The target is TsaB from Alphaproteobacteria, the type 1 dimerization subunit of the tRNA (adenosine(37)-N6)-threonylcarbamoyltransferase complex.

Target sequence: MILAIDTSTAACSTALFGVNGQLVERRHEVIGRGHAEKLVPMVEELLGDHVPTQIIVGVGPGSFTGIRVGIAASQGLSIGWSVPLYGMSSLALLAAAAVGTDKVAAAMQGGHGELFVQQFTCKPLAPVADHQSLAPPAAARVIDAATVVGPGAQTLVDARHTGEALDQYPDAANTMHLPKPLRSLAPKPLYGRPPDAKPKAA

Starting minibinder: MKSFIENFKKLFEEFKGEDFTFKELVEFLLELYFEALEELEEEGFGSDEAYDELLLDFKEAIKEIVKKLKKK

Computed backbone of the complex, before any changes:
């Protein structure tokens, strides 16, 4: 069984998947704050007597403290159960909710009036480029998918004057819609803005 | 952070002889971790290194709990 967690936004979202990737159970609560108090009890209710064989946690971008609480909780459970822990992009998780389109974009509120944005192909689900943190007018110039998903989607669509916004938080129940490369990241926070980092050696 | 380690040590001594589950202790440690995160942000001491150190302290606290529970 696979346990999935995302706490990158106001939602505290958890899901449990069986051996074939089928959704077994989910909890998805919009709590605003208090992820540290709510997450472990929610996971306990979700699991019942089951023990997962791996954990997949949303690594953002998104809420600074929310992401880190989710990762820390997942690390603690991973250590206690002796199971592997992987990461997934919270923007990819938003994109995974879209069906029946050629392209989709994910958008979240960032800091200081900016949006975290990323565009994806849908078949297969794959990022077109790295995510960015952009003011809405700039995001409108680089995001051309008709459908935008996420709590920042309406702001982007308004700035662009075109397309459709789907106002949803990242939902852990969509985790197994991600292709394996998108749900096998290191369990470390993604920067909201790409860092000035040297290219990584292979 | 020093405050997280100090708070963990105090509370871990208070929990000796009490029956808490692993999940309850993880939940409690997670609240301490969240408080320490907020302290780093509010005081302006936040850096990638500081956040990495805090997570390492949390993970070491979890390992201590696991070790102690296995002795029971």
């Amino acid at each position: 069984m696979i346990l999935a967690i995302d706490t990158s936004t106001a939602a505290c979202s958890t899901a449990l998947f069986g051996v074939n990737g089928q959704l077994v159970e989910r909890r998805h609560e919009v709590i605003g704050r208090g992820h540290a108090e709510k997450l472990v009890p929610m996971v306990e209710e979700l699991l019942g007597d089951h023990v997962p064989t791996q954990i997949i946690v949303g690594v953002g971008p998104g809420s600074f403290t929310g992401i880190r609480v989710g990762i820390a909780a997942s690390q603690g459970l991973s250590i206690g159960w002796s199971v592997p822990l992987y990461g997934m992009s919270s923007l990819a998780l938003l994109a995974a909710a879209a069906v029946g389109t050629d392209k989709v974009a994910a958008a979240m509120q960032g800091g200081h009036g900016e949006l975290f944005v990323q565009q994806f192909t849908c078949k297969p689900l794959a990022p077109v480029a790295d995510h960015q943190s952009l003011a809405p007018p700039a995001a409108a110039r680089v995001i051309d998918a008709a459908t935008v998903v996420g709590p920042g989607a309406q702001t982007l669509v308004d700035a662009r004057h075109t397309g459709e916004a789907l106002d949803q938080y990242p939902d852990a129940a969509n985790t197994m819609h991600l292709p394996k490369p998108l749900r096998s990241l290191a369990p470390k926070p993604l920067y909201g803005r790409p860092p000035d980092a040297k290219p990584k050696a292979a | 952070m020093k405050s997280f380690i100090e708070n963990f040590k105090k509370l871990f001594e208070e929990f000796k002889g009490e029956d808490f589950t692993f999940k309850e202790l993880v939940e409690f440690l997670l609240e301490l971790y969240f408080e320490a995160l907020e302290e780093l942000e509010e005081e302006g001491f936040g850096s990638d290194e500081a956040y990495d150190e805090l997570l390492l302290d949390f993970k070491e606290a979890i390992k201590e709990i696991v070790k102690k529970l296995k002795k029971k």

All structures and binding changes described here were predicted by computer, not measured in the lab.

The first mutant, F34→L/D48→Y, was predicted to be severely detrimental to binding relative to the starting design. Binder F34, on helix 2, had rested against target A36, T65 and V69, while D48, on helix 3, had hydrogen-bonded to target Y191. The mutant could not be placed reliably on the target, so its contacts offered no explanation, and neither mutation could be singled out.

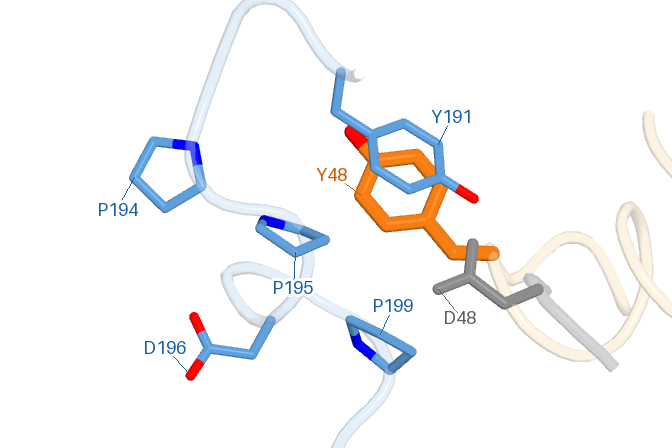
D48→Y beside target Y191, P194 and P195, with the old side chain in gray, the new one in orange and target residues in blue. Each close-up shows one of several predicted models, with close polar atoms joined by dashes; only those that persist from model to model count as bonds in the text.

The I62→L/V66→Y variant engaged the target far less strongly than the starting design in the model. On binder helix 3, I62 had lain against target G76 and I79, and V66 had just grazed I79 and G80. Again, no trustworthy binding mode emerged. Glycines let a neighboring helix approach closely, so a tyrosine may have been too bulky here, though the leucine could also have been responsible.

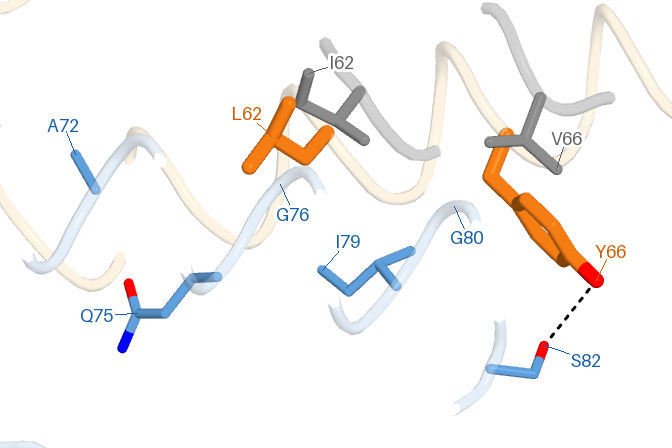
I62→L/V66→Y near target G76, I79 and G80.

According to the model, D48→I/K63→L likely diminished binding by a wide margin. I48 exchanged the hydrogen bond to target Y191 for nonpolar contact with Y191 and P195, and binder D52 took over as the hydrogen-bonding partner. L63 touched target I79 as the lysine had, while binder K59 lost target Q75. These modest rearrangements did not account for so large a drop.

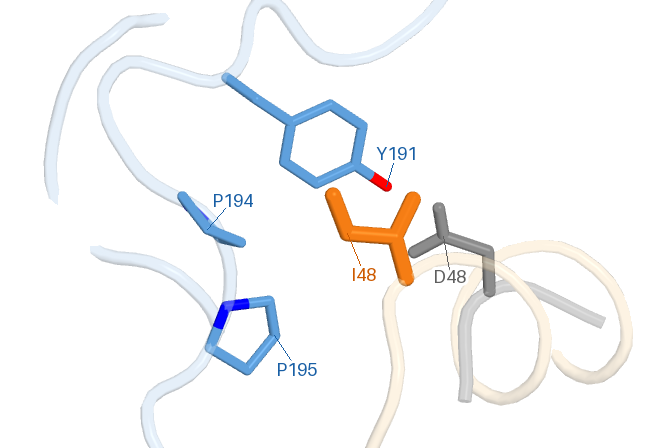
D48→I beside target Y191, P194 and P195.

The E27→S variant was predicted to bind more tightly than the starting design, and it became the working design. The glutamate, on helix 2, had reached across target V40 and P41, whereas serine touched only V40. Since the same target helix carries E37 and E44, the gain plausibly came from removing a negative charge near an acidic surface.

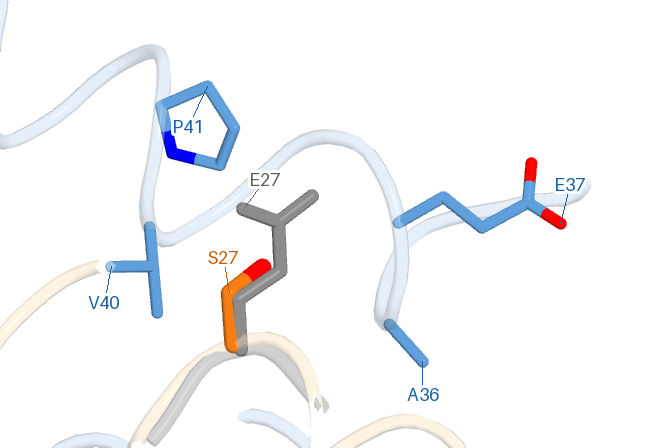
E27→S facing target E37, V40 and P41.

Introducing I62→F into the working design sharply decreased its predicted affinity. The phenylalanine still met target G76 and I79, but contacts changed along binder helix 2: F22 gained target W81 and V26 gained G76, while S27 lost V40 and E31 lost A36 and E37. The ring was probably too large for this closely packed spot and pried part of the neighboring helix away.

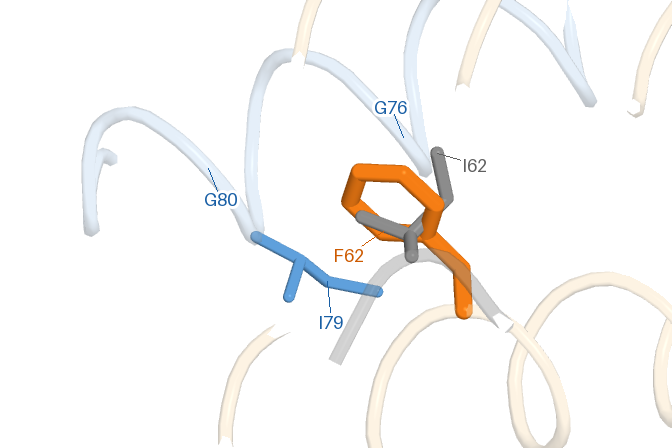
I62→F against target G76, I79 and G80.

With Y33→H/K63→L, modelled affinity fell. Binder Y33, on helix 2, had covered target R68 and A72, but the smaller histidine reached only A72. L63 kept the contact with target I79. Reduced aromatic coverage was a reasonable explanation, although K63→L had now appeared in two weaker mutants and could have contributed.

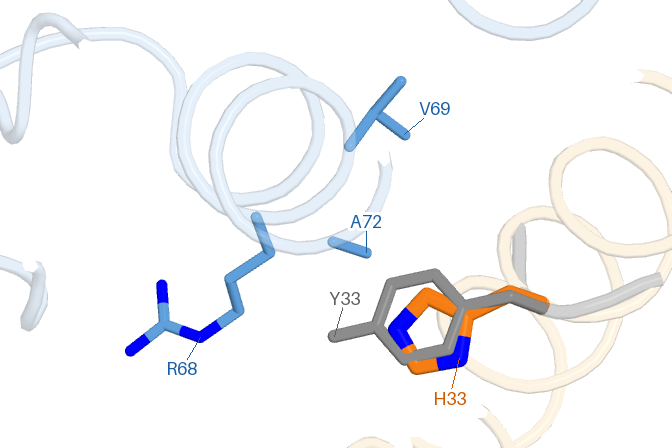
Y33→H near target R68, V69 and A72.

E31→V was likely neutral for binding relative to the working design, and was not kept. Binder E31 had touched target A36 and E37, which brought two negative charges close together. Valine preserved the contacts without the charge, so either the repulsion cost little or its relief was offset by valine's poorer fit to a helical backbone.

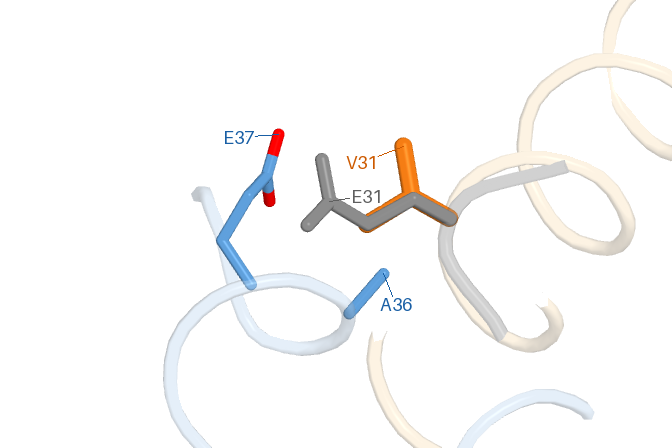
E31→V beside target A36 and E37.

The K23→R/F58→Y variant was computed to engage the target less strongly than the working design. Arginine, on helix 2, lay against target E44 just as lysine had. On helix 3, Y58 retained the phenylalanine's contact with target A72, added G76 and hydrogen-bonded to the A72 backbone. Burying a hydroxyl may have cost more than that bond returned, but the two mutations were not separated.

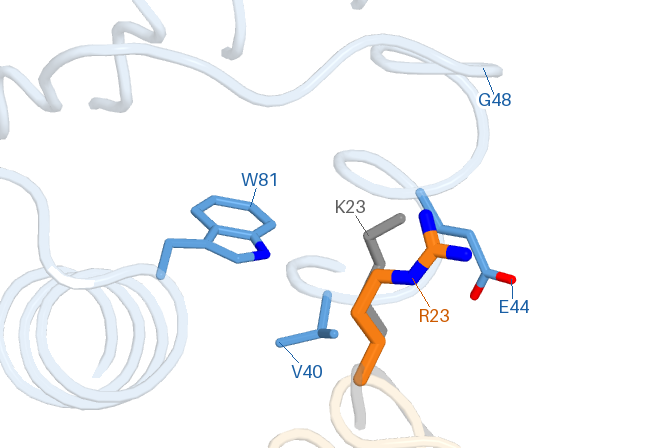
K23→R near target V40, E44 and W81.

The model indicated that Y33→L likely weakened binding greatly. Leucine lost target R68 and only brushed A72, and the binder shifted on the target. Binder D48 formed a salt bridge with R68 and Y51 moved against it, while E31 lost target A36 and E41 lost F64. Together with the histidine mutant, this suggested that the large tyrosine ring helped seat the binder.

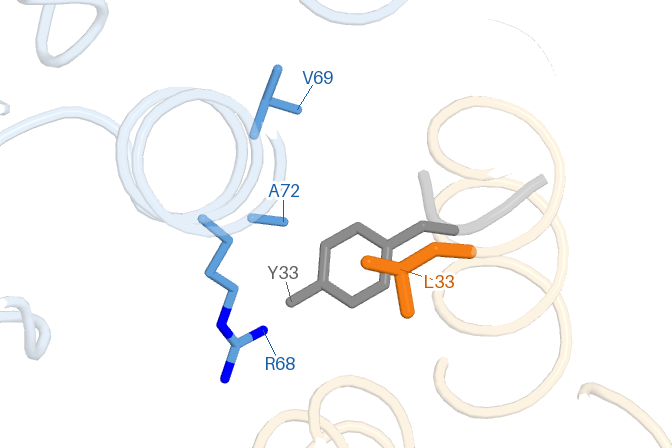
Y33→L near target R68, V69 and A72.

The F12→L/K23→L complex was predicted to be tighter than that of the working design, and this mutant took its place, carrying E27→S along. Position 12, on binder helix 1, made no consistent target contact with either side chain. K23 had touched only target E44, whereas L23 also reached V40 and W81. A leucine joining this hydrophobic patch was the likelier source of the gain, though an indirect effect of F12→L could not be excluded.

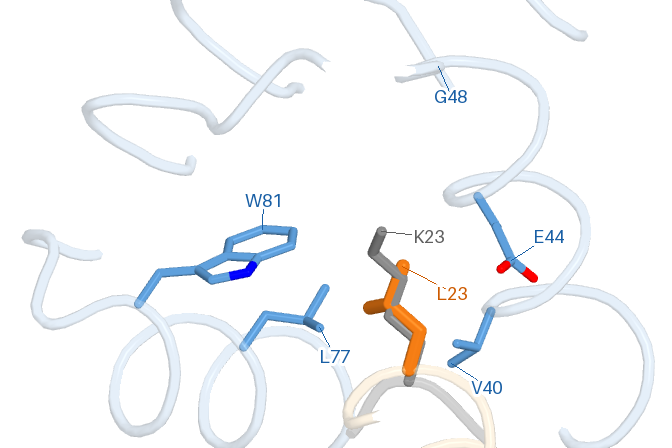
K23→L among target V40, E44, L77 and W81.

Introducing E41→M left the predicted affinity of the new working design essentially unchanged. Methionine, on binder helix 2, kept the glutamate's contact with target F64 and added T65, while binder K63 slipped off target I79. Extra nonpolar surface at this end of the interface apparently bought little, and the mutation was not retained.

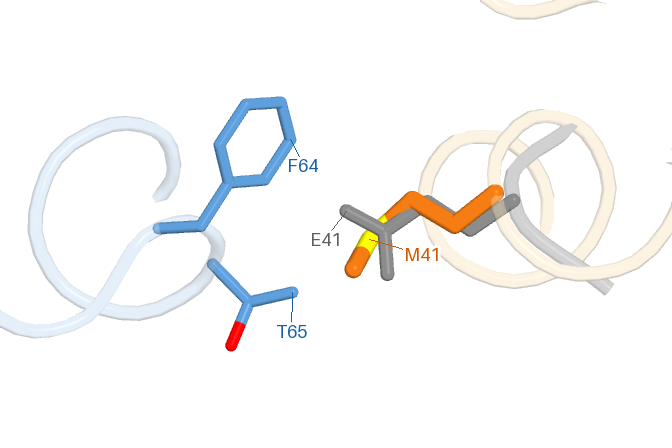
E41→M beside target F64 and T65.

With L30→M/E41→N, computed affinity held roughly steady, and the working design stayed as it was. Binder L30 had nestled among target A36, V69, A72 and A73, and methionine kept all but A36. N41 still touched target F64 and, along with binder E38, hydrogen-bonded to T65. Meanwhile, binder L23 lost target W81 and F34 lost V69, so the polar gains may have balanced the poorer packing.

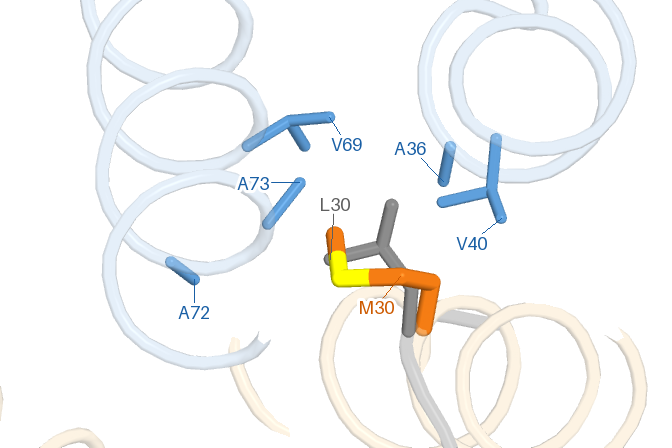
L30→M among target A36, V69, A72 and A73.

E31→T/Y33→L was likely detrimental to binding compared with the working design. T31 only skimmed target A36 and E37, and L33 scarcely reached A72, on which the tyrosine had rested. Binder F34 gained target R68 and A72, but L30 lost V69, L37 lost R68 and E41 lost F64. Given its earlier effect alone, Y33→L was the more probable cause.

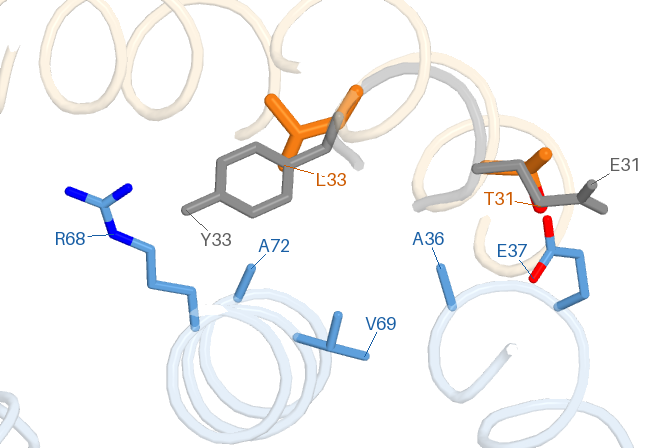
E31→T/Y33→L near target A36, E37, R68 and A72.

In the model, the E31→I/K63→R variant engaged the target about as strongly as the working design, and it was not adopted. Isoleucine removed the negative charge beside target E37 and touched both that residue and A36, while arginine maintained the contact with target I79. As with valine, a hydrophobic residue at position 31 brought no evident benefit.

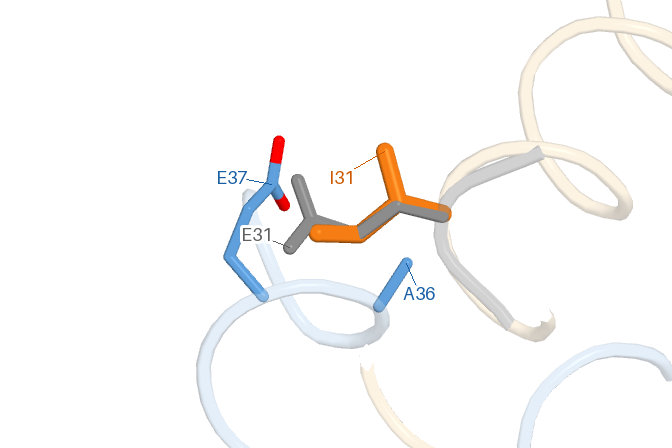
E31→I beside target A36 and E37.

K63→R alone likely had no appreciable effect on binding, according to the model, and lysine was retained. Both long, basic side chains lay against target I79, presumably through their aliphatic portions. This also implied that the preceding mutant had not concealed large opposing effects.

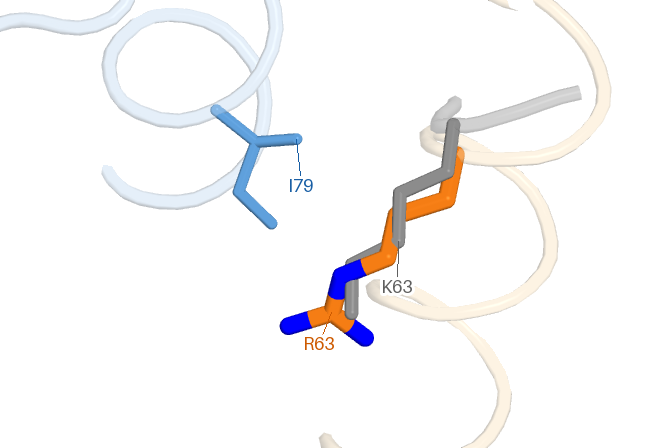
K63→R against target I79.

The F34→I/A61→G complex was predicted to be about as tight as that of the working design, which remained in place. I34 touched target A36 and V69 as phenylalanine had, and binder position 61, on helix 3, had no persistent target contact before or after. Binder E31 gained target A36, L37 gained F64 and E38 gained T65, while K63 lost I79. An aromatic ring therefore seemed dispensable at position 34, at least in this background.

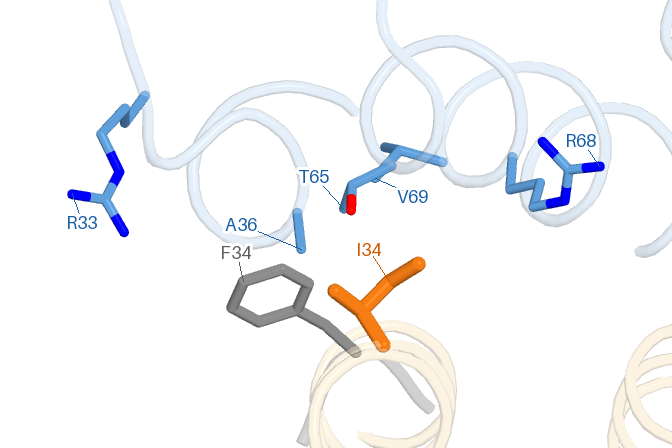
F34→I near target A36, T65 and V69.

The best design overall carried F12→L/K23→L/E27→S. It was predicted to bind far better than the starting design, with a confidently modelled interface.

Final sequence: MKSFIENFKKLLEEFKGEDFTFLELVSFLLELYFEALEELEEEGFGSDEAYDELLLDFKEAIKEIVKKLKKK

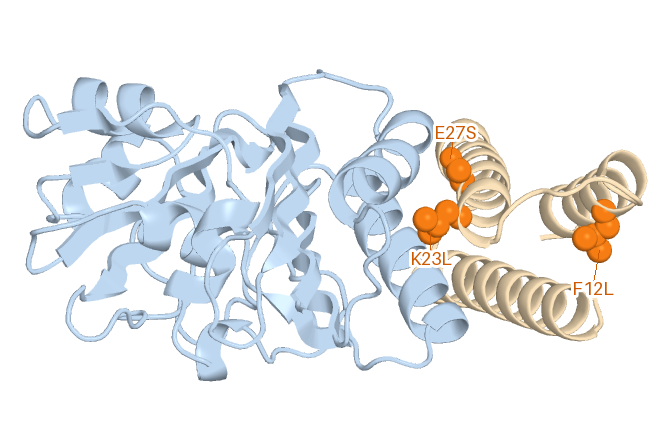
The final complex, with the target in pale blue, the binder in pale orange and the side chains that differ from the start as orange spheres.

The predictions favored a binder that laid helices 2 and 3 closely against the target helix running from F64 to W81. Hydrophobic residues carried the interface: binder L30 and F34 over target A36 and V69, Y33, L55 and F58 around A72, I62 against G76 and I79, and F22 against L77 and G80. Tyrosine at 33 and isoleucine at 62 were preferred to every replacement tried. Near target V40, the favored arrangement was a small, uncharged serine at binder position 27 and a leucine at 23 reaching toward W81.

Binder E38 formed a salt bridge with target R33 but was never varied. Positions 31 and 41 accepted both polar and hydrophobic residues, and 63 took lysine or arginine. The predictions argued against shrinking Y33, adding a bulky ring at 62 or leaving glutamate at 27. Less certainly, because these mutations were only tried in pairs, they also disfavored hydrophobic replacements for D48, leucine at 63 and tyrosine at 58 or 66.